The target is the phosphocarrier protein HPr from Bacillaceae: MIKKQFIVNKETGFARPAILLVSLAHPFASDIFLECRGKRINLKHSPKSIMDIMDLEIKPGTEIYLKAIGADEVQAIEMIKDSLIKNDYVQ

The starting antibody Fv, with heavy (H:) and light (L:) chains each numbered sequentially, is: VH: EVKLVESGGGLVKLGGSLKLSCAASGFTLSSYFMSWVRQTPEKRLELVAAIYSYTGSAYYPDTVKGLFTISRDNAKNTLYLQMSRLKSEDTALYYCTRGYPDPILSGTLAYWGQGTSVTVSS VL: DIVLTQSTSSLSASLGDRVTITCRASQDIFDVLSWYQQRPDGTVKLLIYYADELESGVPSRFSGSGSGTDYSLTITNLEQEDIATYFCQQALLVAPLTFGGGTKLEIK

The two are predicted to dock like this:
């Protein structure tokens, strides 16, 4: 199990960041979760996860955690981290 | 220019095997979401295999899982579809397709080859 | 699986007409929807992505609209070259990529 903390950098209307997270998580074998304010969202089990992320109403400065459990957990967290930084979504 | 050329289609007996090829040019194949889409005689389009650029992992719908295998040879810049235990419902025109590099648009199939025809006969 | 329904399988129109082809998704696909043109010779071309974005090189008489579960492709000033079958496709990688059944456009 690997867990990483991120500080959200910008507010961009959350459909696109939510779609990005779910799309990036999809091809990995690990279970991958977004955790924010005590809520945990599974990124791999449903298109519903996109609405659940949007319902968090994440703003700049919000603390989020990505958690991965599985054979490719390190690769999953690193790929998602790199993409979030590249898109200037996190610090 | 981006170009995709499929080959390896033909007539094959029920239960047989066939390997399709897609020669890619104008781009590095391993950098993109690549897929095989077939069109049935009823003109329905369906995805039958995909390979993700960043994990190299494969996706298959349940209808062909365990029967079809997508793979790539990066040195030859070529995508493959190995088909086994072929059934009459596998008769189709098989297209090679490339998605966009943006993860949100990976499933948007920006480039299509001409297709290669597979006919499964009894 | 996300089912895409194109309720019209065949459509007949005159040159210069405006036509609209619809696509309904069985659930919200968050605008991640593409439209394809398949010419009679089998050539397939991307027209529209992300519901309303025009692909480079596609004439501006093509446009896409919609959101949620209801999407459409509009062709204005219909030309002979627009004889084709049009497919919608949901491009959301979370679920199996699926296509609509197609709408065949004919010139009367």
């Amino acid at each position: 199990m690997i867990k990483k903390q991120f500080i959200v950098n910008k507010e961009t209307g959350f459909a696109r960041p939510a779609i990005l997270l779910v799309s990036l998580a999809h091809p990995f074998a690990s279970d991958i979760f977004l955790e924010c304010r005590g809520k945990r969202i599974n990124l791999k089990h449903s298109p519903k996860s996109i609405m659940d992320i949007m319902d968090l109403e994440i703003k700049p400065g919000t603390e989020i955690y990505l958690k991965a459990i599985g054979a490719d957990e390190v690769q999953a967290i690193e790929m998602i981290k790199d993409s979030l930084i590249k898109n200037d979504y996190v610090q | 220019e981006v170009k995709l050329v499929e080959s390896g289609g033909g007539l094959v007996k029920l239960g047989g095997s066939l390997k399709l090829s897609c020669a890619a040019s104008g781009f590095t194949l391993s950098s993109y979401f690549m897929s095989w889409v077939r069109q049935t005689p009823e003109k329905r389009l369906e995805l039958v295999a995909a390979i993700y650029s960043y994990t190299g992992s494969a996706y298959y719908p349940d209808t062909v899982k365990g029967l079809f295998t997508i793979s790539r040879d990066n040195a030859k810049n070529t995508l493959y579809l190995q088909m086994s235990r072929l059934k009459s419902e596998d008769t189709a025109l098989y297209y090679c397709t490339r998605g966009y590099p943006d993860p949100i648009l990976s499933g948007t199939l920006a480039y299509w080859g001409q297709g290669t025809s597979v006919t499964v006969s009894s | 699986d996300i089912v895409l329904t194109q309720s019209t399988s065949s459509l007949s129109a005159s040159l210069g007409d405006r036509v609209t082809i619809t696509c309904r998704a069985s659930q919200d696909i968050f605008d991640v929807l593409s439209w394809y043109q398949q010419r009679p010779d089998g050539t397939v071309k991307l027209l529209i992505y992300y519901a309303d974005e025009l692909e480079s090189g596609v004439p501006s008489r093509f446009s896409g609209s919609g959101s949620g579960t209801d999407y459409s492709l509009t062709i204005t000033n219909l030309e002979q070259e627009d004889i084709a079958t049009y497919f919608c496709q949901q491009a959301l990688l979370v679920a199996p990529l699926t296509f609509g059944g197609g709408t065949k456009l004919e010139i009367k």

All structures and binding outcomes here are computed predictions, with no measurements behind them.

## Step 1: H:Tyr54Phe and L:Val94Tyr

With H:Tyr54Phe in CDR-H2 and L:Val94Tyr in CDR-L3, predicted binding is weaker, so the starting design remains the incumbent, the best so far. H:Phe54 still lies against target Leu24, Pro27, Phe28 and Met79 (target residues carry no prefix), but without a hydroxyl it loses the hydrogen bond to the Ser23 backbone. L:Tyr94 adds His26 and Ile50 to the valine's contacts with Val22, Ser46 and Pro47, while H:Pro103 loses Leu20. Either the missing bond or the added bulk could be responsible.

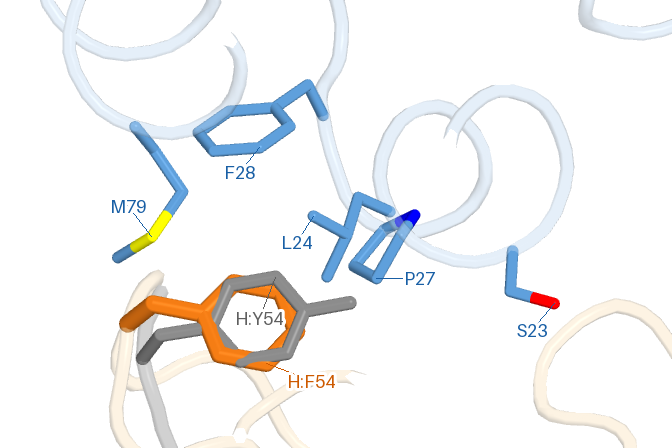
H:Tyr54Phe, with the old side chain in gray, the new one in orange and target Ser23, Leu24, Pro27, Phe28 and Met79 in blue. Throughout, dashed lines are the polar contacts of just the one model drawn; the discussion ignores those that don't recur across predictions.

## Step 2: H:Ile104Gly and L:Leu92Arg

Pairing H:Ile104Gly in CDR-H3 with L:Leu92Arg in CDR-L3 is predicted to weaken binding greatly. In the incumbent, H:Ile104 covers the helical residues Arg16, Ile19 and Leu20, and L:Leu92 meets Ile50. The variant cannot be placed reliably, so its contacts are unknown. Plausibly, glycine uncovers a nonpolar patch, while arginine brings charge to another.

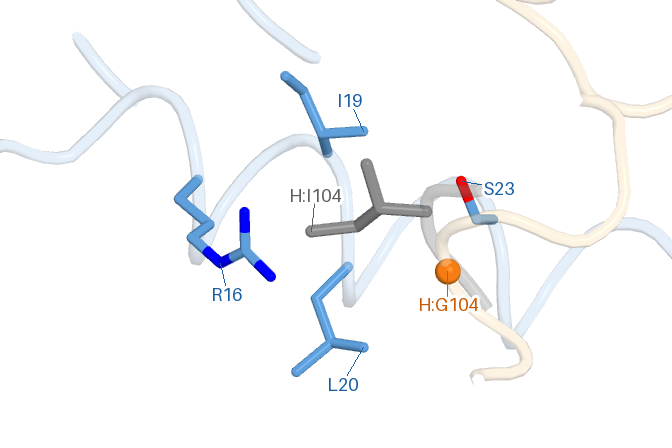
H:Ile104Gly, overlaid on the earlier design's pose, with target Arg16, Ile19, Leu20 and Ser23.

## Step 3: H:Ile104Val and L:Leu92Tyr

The combination of H:Ile104Val and L:Leu92Tyr is predicted to be harmless but no real help, and the incumbent stays. The shorter valine keeps Ile19 and Leu20 but loses Arg16. The tyrosine keeps Ile50 and hydrogen-bonds to Ser46. Meanwhile, target His26 trades H:Tyr52 for L:Leu93 and the backbone of L:Ala95, and H:Thr55 leaves Pro27. Gains and losses may simply cancel.

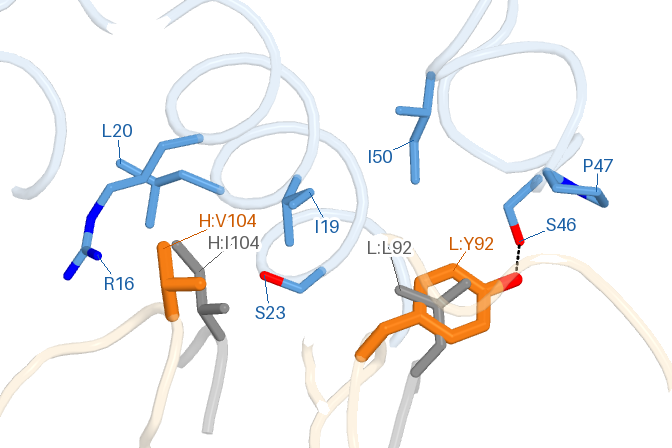
H:Ile104Val and L:Leu92Tyr, with target residues including Arg16, Ile19, Leu20, Ser46 and Ile50.

## Step 4: H:Phe33Val and H:Ile104Val

When H:Phe33Val in CDR-H1 accompanies H:Ile104Val, the modelled interaction gets stronger, and both replacements are carried forward. Neither side chain at H:33 has a lasting contact with the target, and H:Val104 covers Arg16, Ile19 and Leu20 as isoleucine does. These contacts do not explain the gain.

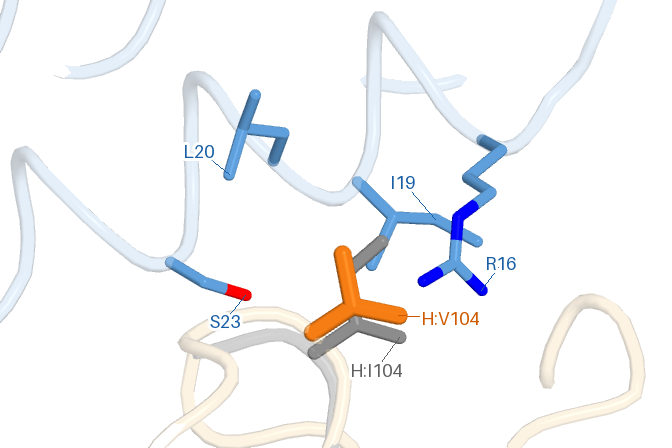
H:Ile104Val beside target Arg16, Ile19, Leu20 and Ser23.

## Step 5: H:Tyr54Leu and H:Pro103Ile

A variant with H:Tyr54Leu and the CDR-H3 replacement H:Pro103Ile underperforms the new incumbent in silico and is dropped. In that incumbent H:Tyr54 touches Phe28 and Met79, whereas leucine reaches only Met79. H:Ile103 adds Ser23 to the proline's Leu20 and Leu24. The cost may come from losing aromatic contact with Phe28, or from freeing a loop that proline stiffens.

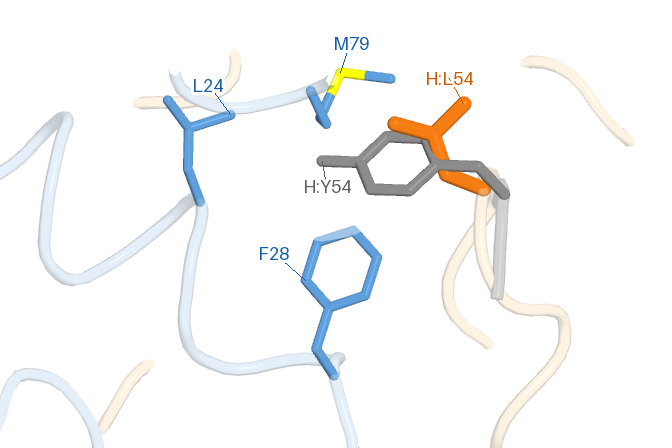
H:Tyr54Leu with target Leu24, Phe28 and Met79.

## Step 6: H:Pro103Phe and L:Val94Trp

Predicted binding is far weaker with H:Pro103Phe and L:Val94Trp, and neither is kept. The incumbent's proline rests on Leu20 and Leu24, and its L:Val94 on Ser46 and Pro47. No trustworthy pose emerges for the variant, so it is only an inference that the large rings crowd these sites.

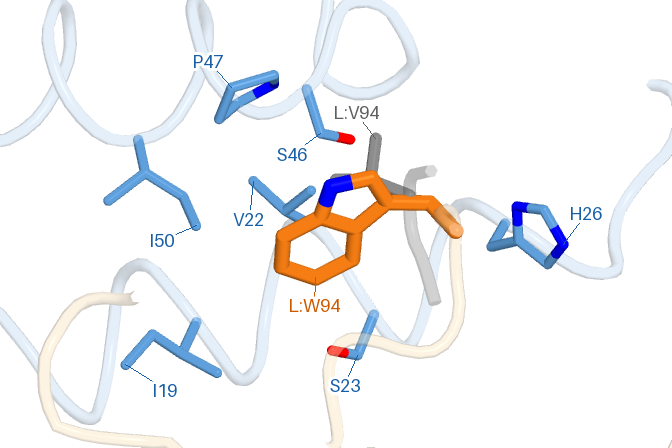
L:Val94Trp among target residues including Val22, His26, Ser46 and Pro47.

## Step 7: H:Val104Ile and L:Val94Leu

Together, the reversion H:Val104Ile and L:Val94Leu are predicted to be harmful, leaving the incumbent in place. Isoleucine holds Ile19 and Leu20 but loses Arg16. L:Leu94 shifts from Ser46 and Pro47 to Val22 and His26. Even a modestly longer side chain may sit poorly against the Ser46 loop, though the reversion could share the blame.

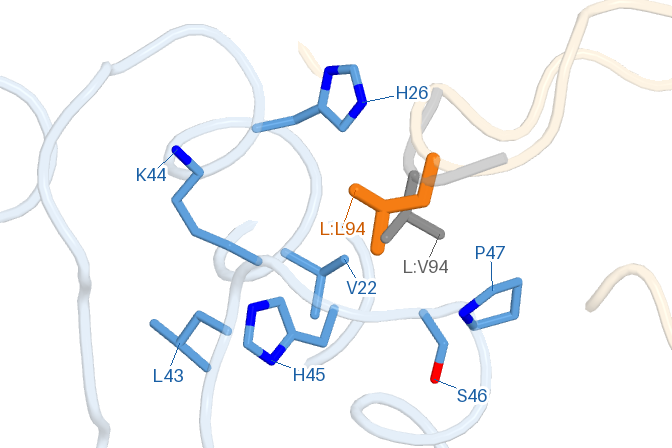
L:Val94Leu with target Val22, His26 and Leu43 through Pro47.

## Step 8: H:Tyr54Trp and H:Val104Trp

Introducing H:Tyr54Trp and H:Val104Trp is predicted to strengthen binding, and this design becomes the incumbent. H:Trp54 keeps Phe28 and Met79, extends over Leu24 and Pro27, and hydrogen-bonds to the Leu24 backbone. An indole offers both a broad nonpolar face and an NH donor, which seems to suit this junction of helix and loop. H:Trp104 touches the same residues as valine, while the incumbent's salt bridge from H:Asp102 to Arg16 disappears. The contacts point to H:54 as the source of the gain, but this step does not isolate it.

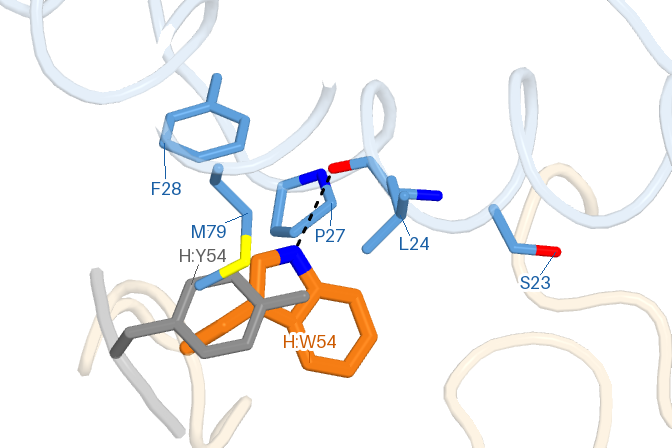
H:Tyr54Trp with target Ser23, Leu24, Pro27, Phe28 and Met79.

## Step 9: H:Trp104Val and L:Leu97Pro

With H:Trp104Val and the CDR-L3 replacement L:Leu97Pro, the design outperforms the incumbent in silico and takes its place. Valine still covers Arg16, Ile19 and Leu20, and the H:Asp102 salt bridge returns, perhaps because a smaller neighbor leaves room for it. L:97 makes no steady target contact as either residue. Proline might help by shaping the loop, but its share is unknown.

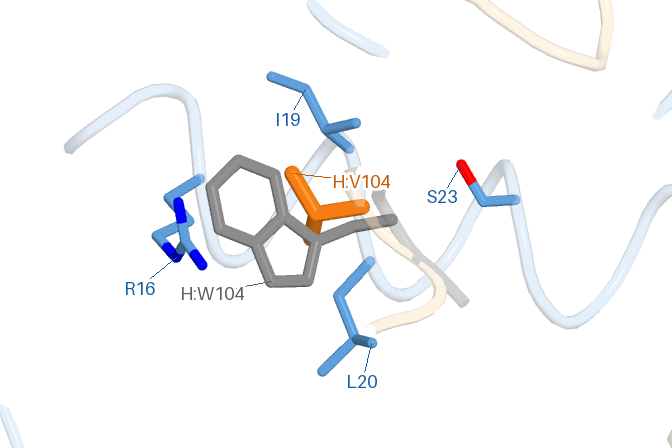
H:Trp104Val next to target Arg16, Ile19, Leu20 and Ser23.

## Step 10: L:Phe30Met and L:Leu93Lys

The modelled interaction gets much weaker with L:Phe30Met in CDR-L1 and L:Leu93Lys in CDR-L3, so both are discarded. L:Phe30 spans a hydrophobic surface formed by Ile19, Ile50, Met51 and Met54, of which methionine retains only Ile50 and Met54. L:Lys93 touches Pro47 but lacks the leucine's backbone hydrogen bond to His26. H:Tyr52 also loses its bond to His26, and Arg16 parts from H:Asp102 and H:Val104. New contacts by L:Tyr50 and L:Leu92 apparently cannot compensate.

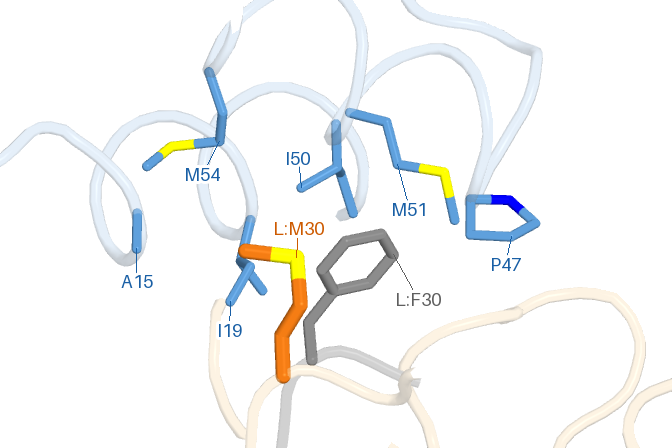
L:Phe30Met with target Ala15, Ile19, Pro47, Ile50, Met51 and Met54.

## Step 11: L:Phe30Met and L:Tyr50Val

Combining L:Phe30Met with L:Tyr50Val in CDR-L2 is predicted to be very harmful, and the incumbent stands. Methionine now keeps Ile50 and Met51 but again misses Ile19. L:Tyr50 only grazes Arg16 and Ile19, and valine makes no steady contact. Elsewhere, L:Val32 loses Ile19 and L:Leu93 loses its bond to His26. This step and the previous one suggest that a flexible chain substitutes poorly for the flat ring at L:30, although neither tests it alone.

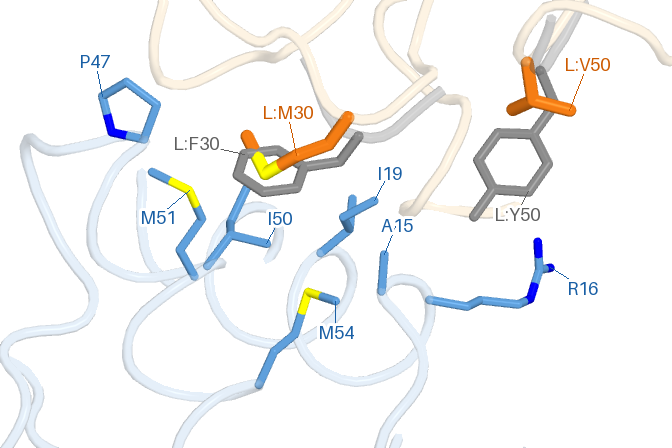
L:Phe30Met and L:Tyr50Val, with target residues including Arg16, Ile19, Ile50, Met51 and Met54.

## Step 12: H:Tyr52Leu and H:Val104Phe

The design carrying H:Tyr52Leu in CDR-H2 and H:Val104Phe underperforms by a wide margin in silico and is set aside. Leucine keeps Pro27 but gives up both the tyrosine's packing and its hydrogen bond with His26. Nearby, H:Trp54 loses Phe28 and H:Ser57 loses its bond to the Pro27 backbone. H:Phe104 misses Leu20, and Arg16 switches its salt bridge from H:Asp102 to L:Glu53. As in step 8, an aromatic residue at H:104 coincides with loss of the H:Asp102 bridge.

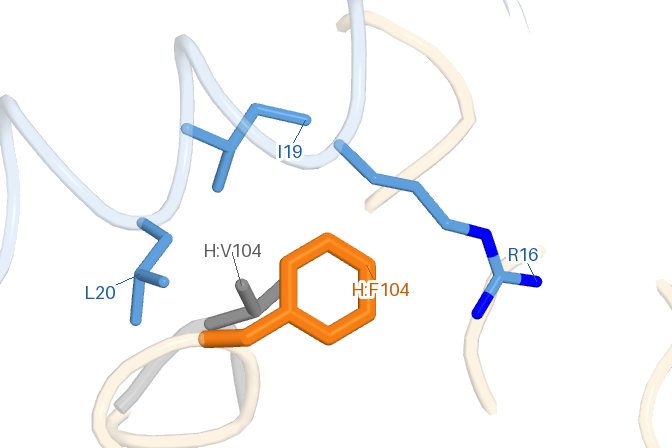
H:Val104Phe with target Arg16, Ile19 and Leu20.

## Step 13: H:Pro103Ile and L:Val94Asp

After H:Pro103Ile and L:Val94Asp, predicted binding is much weaker, and the incumbent is unchanged. Isoleucine again adds Ser23. Aspartate keeps Val22 and Ser46, exchanges His45 and Pro47 for His26, and hydrogen-bonds to the Ser46 backbone. The contacts alone do not explain so large a drop. Partly burying a carboxylate may cost more than the bond repays, and losing the proline may also matter.

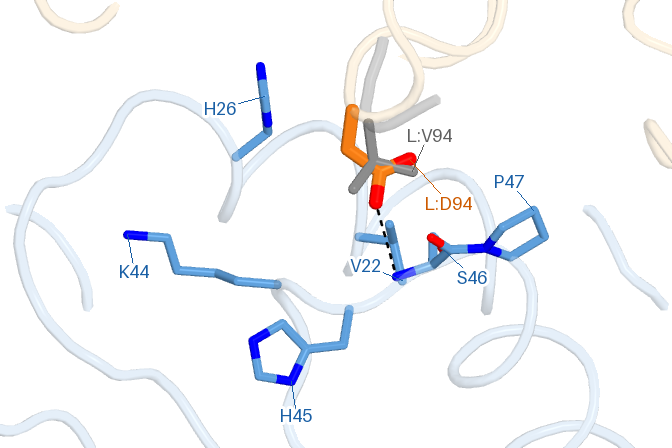
L:Val94Asp with target Val22, His26 and Lys44 through Pro47.

## Step 14: H:Tyr52Phe and L:Ala95Val

H:Tyr52Phe with L:Ala95Val in CDR-L3 is predicted to weaken binding, so neither is adopted. Phenylalanine preserves the packing against His26 and Pro27 but cannot hydrogen-bond to His26. L:Val95 settles against Pro47, which alanine only brushes. The missing hydroxyl is the likelier cause, though a cost from the larger L:95 is not excluded.

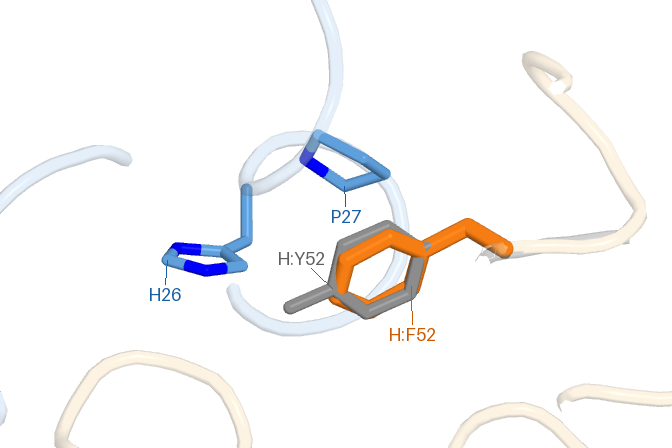
H:Tyr52Phe beside target His26 and Pro27.

## Step 15: H:Trp54Arg and L:Val94Phe

With H:Trp54Arg and L:Val94Phe, the modelled interaction gets far weaker, and the incumbent holds. The variant's placement is too uncertain to read contacts from. Arginine probably suits the tryptophan's nonpolar site on Leu24, Pro27, Phe28 and Met79 poorly, and phenylalanine may overfill the valine's site by Val22 and Pro47.

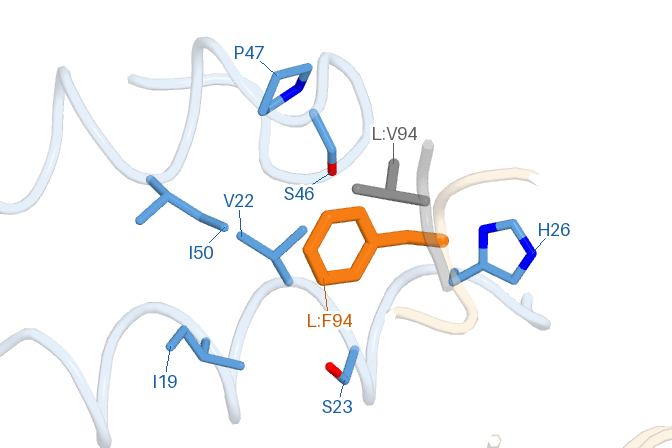
L:Val94Phe among target residues including Val22, His26, Ser46 and Pro47.

## What the predictions favor

The best design overall comes from step 9. It carries H:Phe33Val, H:Tyr54Trp, H:Ile104Val and L:Leu97Pro, its interface is confidently modelled, and its predicted binding is far stronger than the starting design's.

Its sequence is: VH: EVKLVESGGGLVKLGGSLKLSCAASGFTLSSYVMSWVRQTPEKRLELVAAIYSWTGSAYYPDTVKGLFTISRDNAKNTLYLQMSRLKSEDTALYYCTRGYPDPVLSGTLAYWGQGTSVTVSS VL: DIVLTQSTSSLSASLGDRVTITCRASQDIFDVLSWYQQRPDGTVKLLIYYADELESGVPSRFSGSGSGTDYSLTITNLEQEDIATYFCQQALLVAPPTFGGGTKLEIK

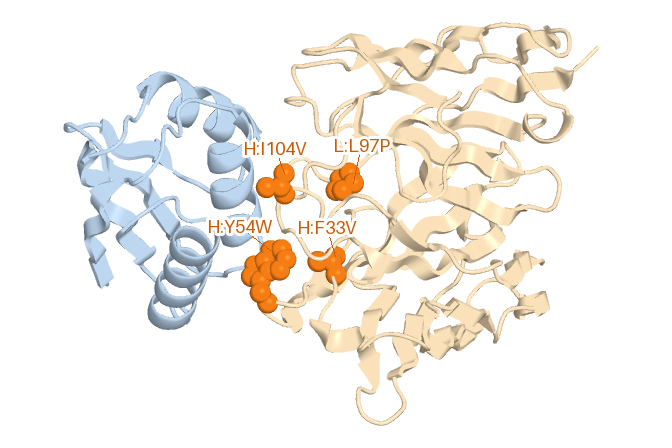
The final complex, with the target in pale blue, the binder in pale orange and side chains that differ from the start as orange spheres.

The predictions favor aromatic rings at three sites. Tryptophan at H:54 covers Leu24, Pro27, Phe28 and Met79 while bonding to the target backbone. Tyrosine at H:52 offers His26 both a ring and a hydroxyl. Phenylalanine at L:30 spans Ile19, Ile50, Met51 and Met54.

Elsewhere they favor compact nonpolar residues: H:Pro103 and H:Val104 along the helix bearing Leu20, L:Val32 on Ile19, and L:Val94 between Val22 and the Ser46 loop. The polar links to preserve run from H:Asp102 to Arg16, from H:Ser57 to the Pro27 backbone, and from the L:Leu93 backbone to His26. H:Val33 and L:Pro97 accompany predicted gains without steady target contact, so any role is probably indirect.

The predictions disfavor larger or charged residues at L:94, bulkier ones at H:103, glycine at H:104, methionine at L:30, and loss of the ring or its hydrogen-bonding group at H:52 or H:54. Because the replacements come in pairs, each of these preferences is an inference, best supported where it recurs with different partners, as at L:94.